# Antibody Fv variants against a SnoaL-like domain-containing protein

Target, a SnoaL-like domain-containing protein from Pseudomonadota: MNSSSKELYTEQIRTYLAALERGDVGAICALFTPDAQIFSPFLGWMKPAPFFAKVNAASGKSTITPIDICVSATGAPRATGYFIYDWGLKDGSAVRFECVDVFEFDENAIIERMIIVYDTYPIRSTVGDKYA

Starting Fv, numbered sequentially along each chain: VH: EVQLVQSGAEVKKPGSSVKVSCKASGGSFKFYRFSWVRQAPGQGLEWMGVIVPAFDFTNYAQKFQGRVTITADESTSTAYMELSSLRSEDTAVYYCARAYIDSFYLDYWGQGTLVTVSS VL: NFMLTQPHSVSESPGKTVTISCTRSSGSITEFDVQWYQQRPGSAPTTVIYENSKRASGVPDRFSGSIDSSSNSASLTISGLKTEDEADYYCQSADLWKVIVVFGGGTKLTVL

Modelled complex:
């Protein structure tokens, strides 16, 4: 991966996190190829438009605290965004996630795949132990 | 404690529809998956589909696509399954079952609802 | 999509040990967790094993679950068989990527 690719992937991820924080579904979807796929542990594989429409419909005010952006050590067209997501819900409740999103890019540095990785423990402790 | 209480048994004619309810009590509703599973007489368990109420997200088994509709009402903590164009082979006990939103381990099951389809 | 195959029935005498197999048709059995449910006639299923090998609350330690990647299968083992163990047993897995649930065909355990 050349330094031009590193800078381009980093800028795409910064743009994504900013758009996600403000709930701008149009701006988010503009970062993805038409056939992109997103994996969510909650919803499985989805295309960007229906996925972010569902997220936006469930969301109230959210805050994104970026921690770092990392690029592939293997030179693959892959990078990660590491951040804290204070996800506000429509009903006024909130959940805090520590998130790592894995992004894969096409040859034009447009996102063609995203895998959402986060610790679901905060949701499980809110709803009780699954073994209870 | 957590309970899933389903609506009572139904007798239906071929070609009609049935809607079974599943009320969750003793726990939260929003961040779970609610699956519907049926069991015809003398047969095994057959998964029909799932809803994630927090996102109004559904996914259905291919066999039932086009005939099944799964919905949820967060205000009453109730999931619903509606099966249309009923046939005699739809005679079965219909169960609802719960999993955490990121899991398919069905940790609580409803008592089952017998639906009999006969002329 | 994958299937889970179980024997139709198994039988064994009280006090003995029985093993019920659950073989995955495609992809690795280790890809997703396997659950085991017990069902008595006229009742809803109840969990005996979840997450491959963990016993549900109240399940005796004579019930155990295991995974064998070489045979691409899961197993439910019941030692010290009792007549009360007579039931149908279902293995279950899922495809988290496609958001689907997969049940085995079920096994009728007879305790003679």
């Amino acid at each position: 991966m050349n330094s031009s690719s590193k800078e381009l992937y980093t800028e795409q991820i910064r743009t994504y996190l900013a758009a996600l924080e403000r709930g701008d579904v149009g701006a988010i979807c503009a970062l993805f190829t038409p056939d992109a796929q997103i994996f969510s542990p909650f919803l499985g594989w989805m295309k960007p438009a229906p996925f972010f429409a569902k997220v936006n419909a469930a969301s109230g005010k959210s805050t994104i605290t970026p921690i770092d952006i990392c690029v592939s050590a293997t030179g693959a067209p892959r990078a990660t965004g590491y951040f804290i997501y204070d996800w506000g819900l429509k009903d006024g409740s909130a959940v805090r996630f520590e998130c790592v999103d894995v992004f894969e890019f096409d040859e034009n540095a447009i996102i063609e795949r995203m895998i959402i990785v986060y610790d679901t423990y905060p949701i499980r402790s809110t709803v009780g132990d699954k073994y209870a | 404690e957590v309970q899933l209480v389903q609506s009572g048994a139904e007798v239906k004619k071929p070609g009609s529809s049935v809607k079974v309810s599943c009320k969750a009590s003793g726990g939260s509703f929003k961040f779970y998956r609610f699956s519907w599973v049926r069991q015809a007489p003398g047969q095994g368990l057959e998964w029909m589909g799932v809803i994630v109420p927090a996102f109004d997200f559904t996914n259905y088994a291919q066999k039932f696509q086009g005939r099944v509709t799964i919905t949820a009402d967060e205000s009453t903590s109730t999931a619903y399954m509606e099966l249309s164009s009923l046939r005699s082979e739809d005679t079965a006990v219909y169960y609802c079952a719960r999993a955490y939103i990121d899991s398919f381990y069905l940790d609580y099951w409803g008592q089952g609802t017998l639906v009999t389809v006969s002329s | 999509n994958f299937m889970l195959t179980q024997p139709h029935s198994v039988s064994e005498s009280p006090g003995k040990t029985v093993t019920i197999s659950c073989t995955r048709s495609s992809g690795s059995i280790t890809e997703f967790d396997v659950q085991w449910y017990q069902q008595r006639p006229g009742s809803a299923p109840t969990t005996v094993i979840y997450e491959n090998s963990k016993r549900a609350s109240g399940v005796p330690d004579r019930f155990s679950g295991s995974i064998d990647s070489s045979s691409n299968s899961a197993s439910l083992t019941i030692s010290g068989l009792k007549t009360e163990d007579e039931a149908d047993y279902y293995c279950q897995s899922a495809d988290l990527w496609k958001v689907i649930v997969v049940f085995g065909g079920g096994t009728k355990l007879t305790v003679l």

All structures and binding effects here are computed predictions that only experiments could confirm.

## Heavy-chain CDR3 and light-chain CDR3

Step 1 makes the heavy-chain mutation D102S, and the modelled interface deteriorates. Asp102 rests against target Phe42 and Thr120, hydrogen-bonds to that threonine and forms a salt bridge with target Arg124. The variant has no reliable pose, but a short, neutral serine cannot supply the salt bridge, which may explain the loss.

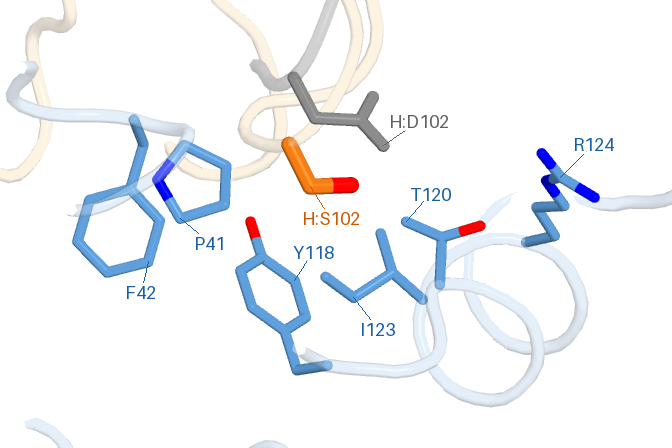
Heavy-chain D102S near target Phe42, Thr120 and Arg124, with the old side chain gray, the new one orange and target residues blue. In every panel, a dashed line is a polar contact in that particular model; only those that persist from model to model count as bonds in the text.

With light-chain W97Y in step 2, the modelled interface improves greatly. Both rings lie against target Phe39 and Trp45, and both residues hydrogen-bond to Trp45 backbone to backbone. The smaller ring may let the Fv settle differently: heavy-chain Phe31 gains target Val95 and light-chain Val99 gains target Leu43, although hydrogen bonds to the target backbone at Val127 and Lys130 disappear. This becomes the best design so far.

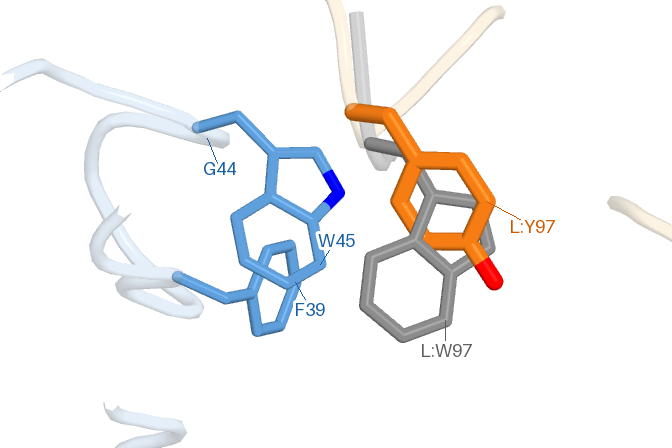
Light-chain W97Y beside target Phe39, Gly44 and Trp45.

## The heavy-chain loops around target Phe42 and Leu43

Step 3 introduces heavy-chain D56R, and the modelled interface deteriorates sharply. Either residue hydrogen-bonds to target Lys54 through its backbone, so the contacts do not explain the result. Added positive charge near that lysine is one possible cause.

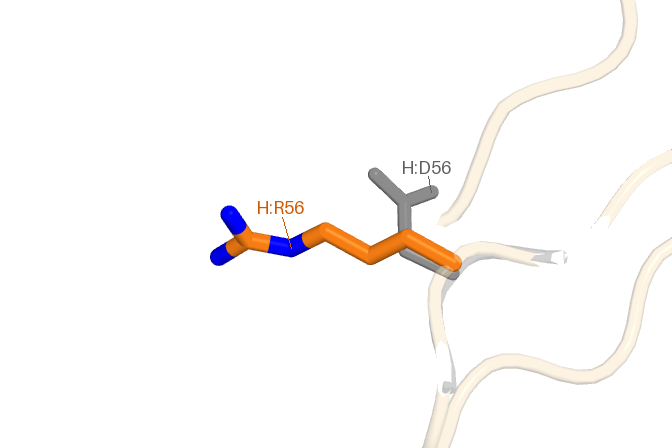
Heavy-chain D56R, with no target residue close enough to draw.

Heavy-chain D56Y/F57M/I101V, in step 4, causes a large deterioration of the modelled interface. Before the change, Phe57 covers target Leu43 and Met46, and Ile101 touches target Phe42. Afterwards the Fv cannot be placed with confidence. Reduced hydrophobic packing may contribute, as may the loss of heavy-chain Asp56.

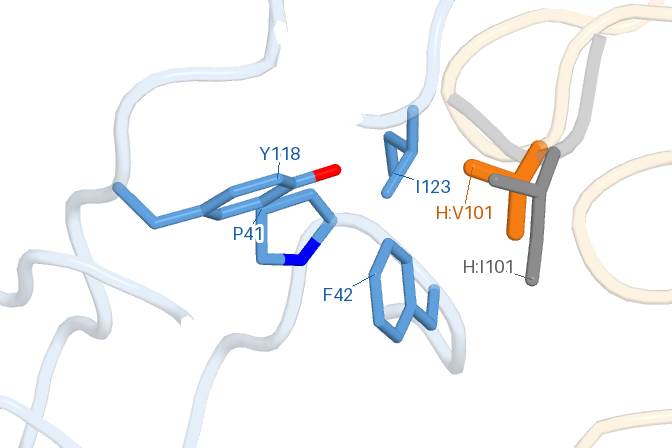
Heavy-chain I101V near target Pro41, Phe42, Tyr118 and Ile123.

Step 5 combines heavy-chain S28H/R33W/F57V, and the modelled interface deteriorates severely. Ser28 has no lasting contact, but Arg33 hydrogen-bonds to the target backbone at Pro41 and Phe42. Tryptophan is unlikely to reproduce those bonds, and valine lacks the reach of the Phe57 ring. The new pose is too uncertain to check either idea.

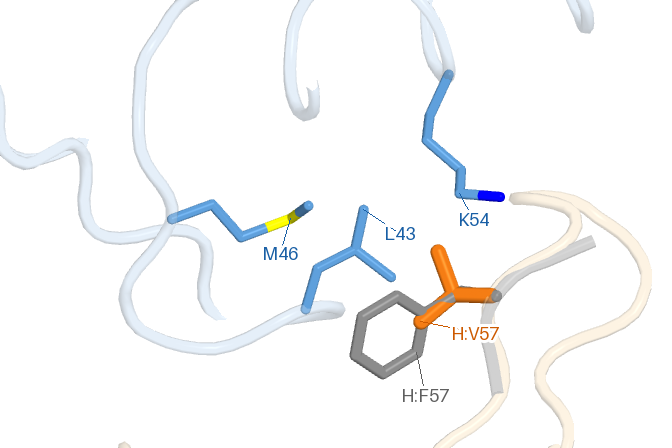
Heavy-chain F57V near target Leu43, Met46 and Lys54, with the variant laid onto the earlier design's pose.

## The CDR3 loops and their neighbours

In step 6, heavy-chain Y100H with light-chain L96R/V101I leaves the modelled interface about level. Tyr100 leans on target Arg124, whereas histidine only grazes target Ser125 and Val127. Light-chain Arg96 meets target Phe39 more fully than leucine does, and light-chain position 101 makes no steady contact either way. Small gains and losses may cancel, and the mutations are not kept.

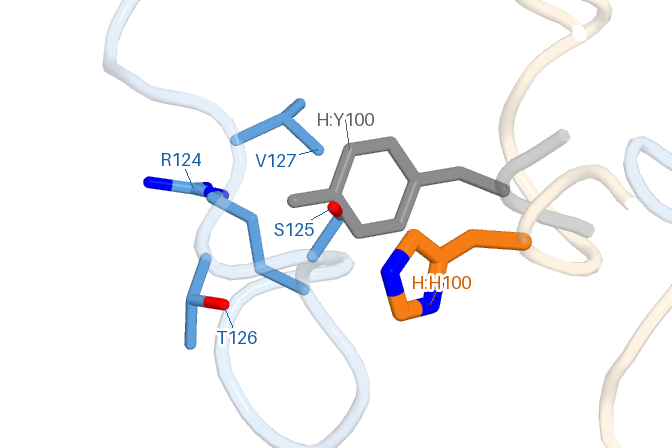
Heavy-chain Y100H beside target Arg124, Ser125 and Val127.

Step 7 brings heavy-chain A54L/I101L/D102V, and the modelled interface deteriorates. Leu54 reaches target Ala58 and Trp87, where alanine only brushes Ala58, and Leu101 keeps the contact with target Phe42. Val102 fits against target Phe42, Tyr118 and Thr120 but lacks the aspartate's hydrogen bond and salt bridge. The pose shifts, and heavy-chain Phe31 loses target Trp87 and Ile123. The added packing apparently fails to offset these losses.

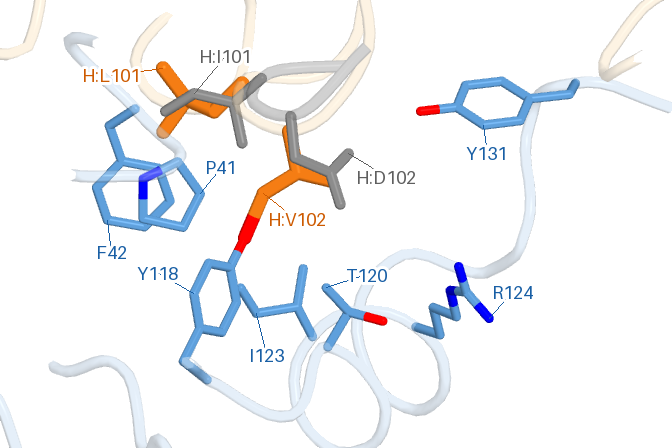
Heavy-chain I101L/D102V near target Phe42, Tyr118, Thr120 and Arg124.

Under heavy-chain Y100F/D102I and light-chain Y97L in step 8, the modelled interface deteriorates steeply. No dependable pose emerges. The mutations remove both the salt bridge to target Arg124 and the ring against target Phe39 and Trp45, and their effects cannot be separated.

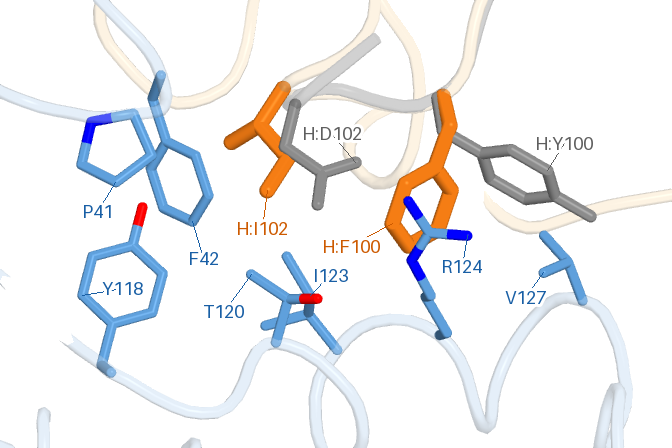
Heavy-chain Y100F/D102I near target Phe42, Arg124 and Val127, with the variant laid onto the earlier design's pose.

## Heavy-chain CDR2 and the patch around target Trp87

Step 9, heavy-chain R33V/F55Y/F57E, makes the modelled interface deteriorate greatly. Phe55 normally nestles among target Phe42, Leu43, Lys54, Val55 and Trp87. A hydroxyl there and a carboxylate at heavy-chain position 57 would probably be costly to bury, while Val33 cannot make arginine's side-chain hydrogen bonds. The variant's own contacts remain uncertain.

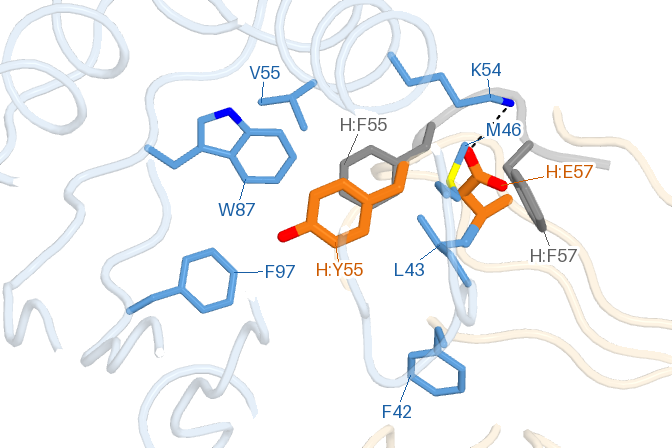
Heavy-chain F55Y/F57E among target Phe42, Leu43, Met46, Lys54 and Trp87.

Step 10 pairs heavy-chain V52Y/F55V with light-chain Y97W, and the modelled interface deteriorates heavily. Tyrosine may crowd the spot where Val52 meets target Leu43, and Val55 offers far less surface than phenylalanine. The light-chain mutation also undoes step 2. Without a trustworthy pose, these causes are tentative.

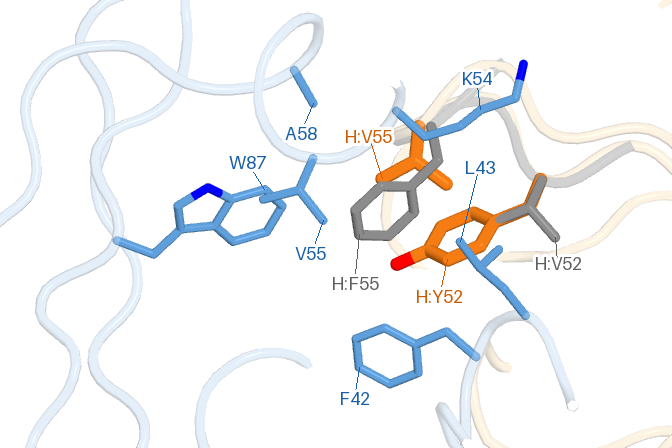
Heavy-chain V52Y/F55V near target Phe42, Leu43 and Trp87, with the variant laid onto the earlier design's pose.

## Both chains along target Phe39 to Trp45

Step 11 joins heavy-chain V52L to light-chain E51L/Y97G. The modelled interface improves, making this the best design so far. Heavy-chain Leu52 contacts target Phe42 instead of Leu43, and light-chain Leu51 skims target Asp129, where glutamate has no steady partner. Gly97 gives up the ring packing but keeps the backbone hydrogen bond with target Trp45. Meanwhile, heavy-chain Asp102 moves its hydrogen bond from target Thr120 to Tyr118.

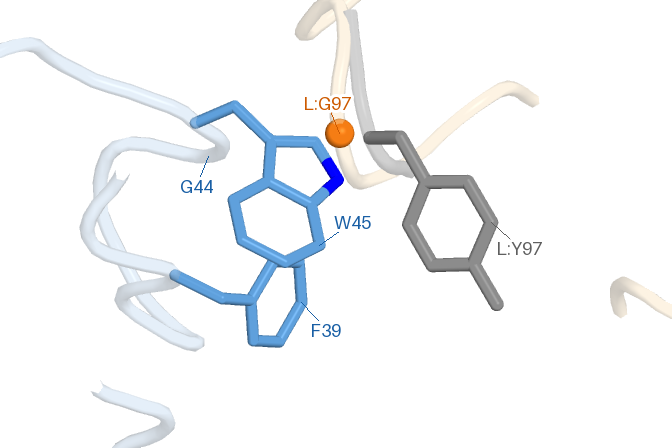
Light-chain Y97G beside target Phe39, Gly44 and Trp45.

When step 12 applies light-chain G97Y alone, the modelled interface deteriorates sharply. The ring regains target Phe39 and Trp45, but heavy-chain Arg33 loses its hydrogen bond to the backbone of target Pro41. Glycine is thus favored in this background, perhaps because a bulky residue disturbs the seating of the heavy chain.

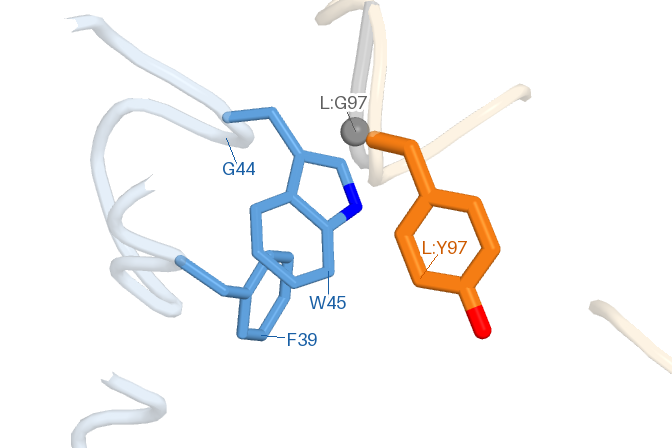
Light-chain G97Y beside target Phe39, Gly44 and Trp45.

Heavy-chain L52V with light-chain L96R/G97Y makes up step 13, and the modelled interface holds roughly steady. Val52 returns to target Leu43, Arg96 lies along target Phe39, and Tyr97 again covers target Phe39 and Trp45. Comparison with step 12 suggests that Val52, Arg96 or both offset the tyrosine's cost. The step 11 design stays in place.

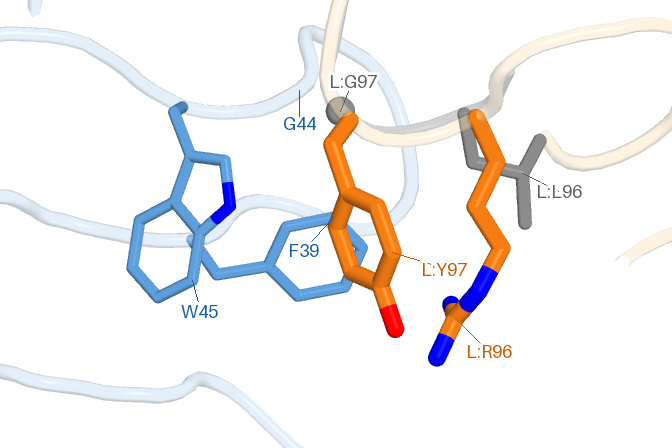
Light-chain L96R/G97Y near target Phe39, Gly44 and Trp45.

In step 14, heavy-chain L52V/A54L with light-chain L96R improves the modelled interface. Val52 trades target Phe42 for Leu43, while Leu54 and Arg96 replace glancing contacts with packing against target Trp87 and Phe39, respectively. Heavy-chain Phe55 and Phe57 also gain packing against target Lys54. Broader coverage is a plausible cause, though no single mutation can take the credit. This is now the best design so far.

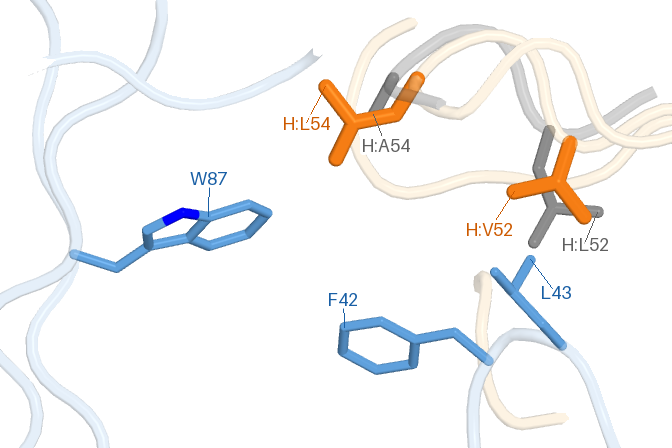
Heavy-chain L52V/A54L near target Phe42, Leu43 and Trp87.

## The side facing target Arg124 and Tyr131

Step 15 makes the light-chain framework mutation Y50V, and the modelled interface is essentially unchanged. Both side chains touch target Tyr131, so this contact seems not to need a ring. Tyr50 is retained.

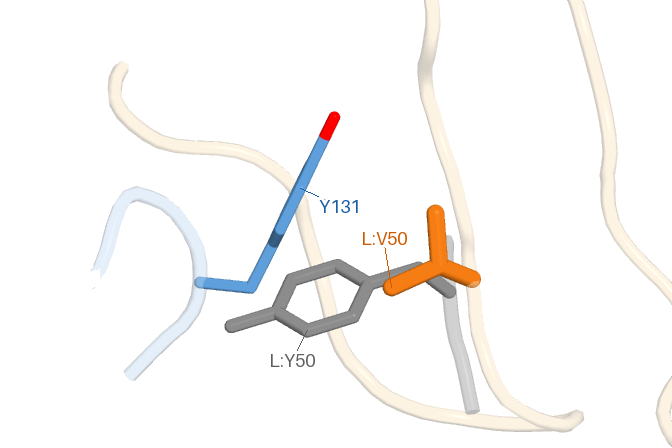
Light-chain Y50V beside target Tyr131.

With heavy-chain F57Y/Y100H/D102V in step 16, the modelled interface deteriorates. Tyr57 keeps phenylalanine's partners. His100 exchanges target Arg124 and Val127 for Ile123 and Tyr131, adding a hydrogen bond to the Ile123 backbone. Val102 still meets target Pro41 and Phe42 but cannot bond to target Tyr118 or Arg124, a likely part of the cost.

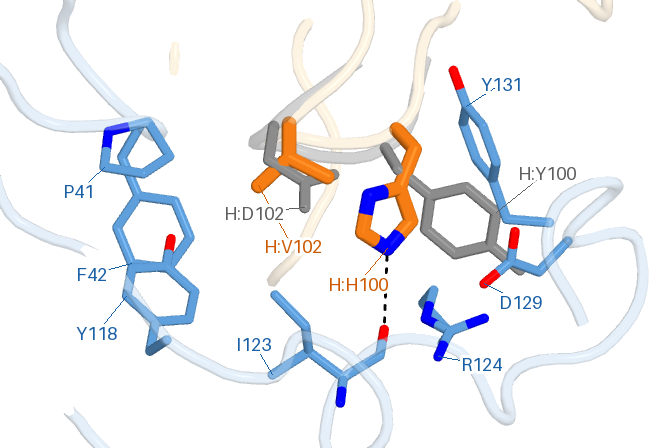
Heavy-chain Y100H/D102V near target Phe42, Tyr118, Ile123, Arg124 and Tyr131.

Step 17 combines heavy-chain Y100H/D102V with light-chain G97Y, and the modelled interface deteriorates greatly. The Fv shifts, bringing His100 and Val102 against target Val95 and leaving Tyr97 only faintly in contact with target Phe39. Heavy-chain Lys30 loses its salt bridge to target Asp91. Removing a polar anchor while adding light-chain bulk may drive the move.

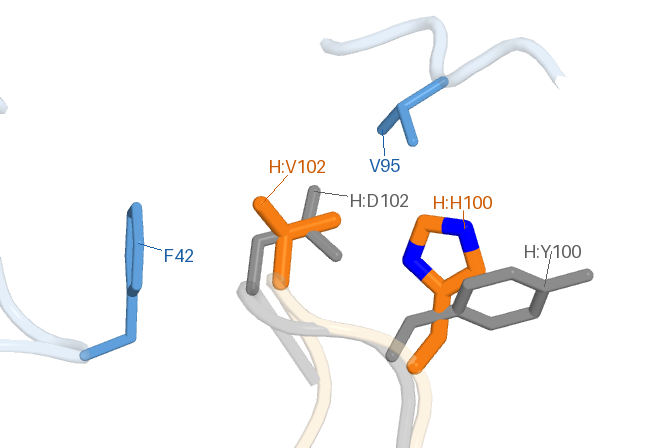
Heavy-chain Y100H/D102V near target Phe42 and Val95, with the old binder laid onto the new pose.

## The whole interface

The best design overall comes from step 14 and differs from the start by heavy-chain A54L and light-chain E51L/L96R/W97G. Its modelled interface is greatly improved over the start and is predicted with confidence.

Its sequence: VH: EVQLVQSGAEVKKPGSSVKVSCKASGGSFKFYRFSWVRQAPGQGLEWMGVIVPLFDFTNYAQKFQGRVTITADESTSTAYMELSSLRSEDTAVYYCARAYIDSFYLDYWGQGTLVTVSS VL: NFMLTQPHSVSESPGKTVTISCTRSSGSITEFDVQWYQQRPGSAPTTVIYLNSKRASGVPDRFSGSIDSSSNSASLTISGLKTEDEADYYCQSADRGKVIVVFGGGTKLTVL

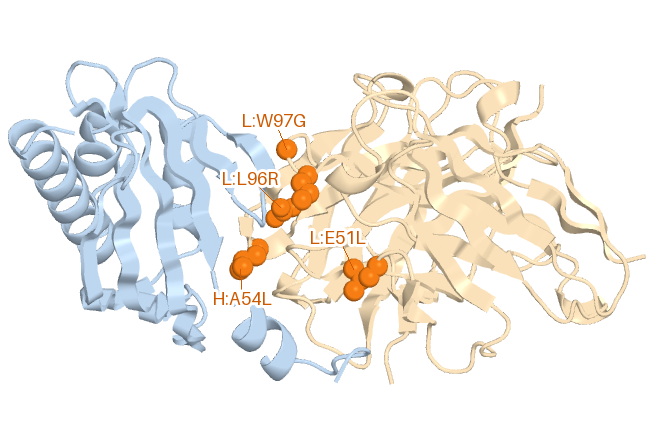
The final complex, with the target pale blue, the binder pale orange and side chains that differ from the start as orange spheres.

The predictions favor a hydrophobic heavy-chain core over target Phe42, Leu43, Met46 and Trp87. Phenylalanines at heavy-chain positions 55 and 57 carry it, supported by aliphatic Val52, Leu54 and Ile101. Every variant replacing either phenylalanine fares worse, though always alongside other mutations.

Around that core, they favor charged heavy-chain residues: Asp102 for target Arg124 and Tyr118, Arg33 for the target backbone at Pro41 and Phe42, and Asp56 rather than arginine. Heavy-chain Lys30 also pairs with target Asp91, but is never varied. All variants lacking Asp102 or Arg33 lose ground, so trading their polar bonds for packing looks unpromising.

On the light chain, position 97 supplies a backbone hydrogen bond to target Trp45. The predictions favor tyrosine over tryptophan in the starting design, and glycine over tyrosine in the step 11 design, so bulk there is best avoided unless the other residues accommodate it. Light-chain Arg96 fits against target Phe39, and light-chain position 50 accepts either tyrosine or valine.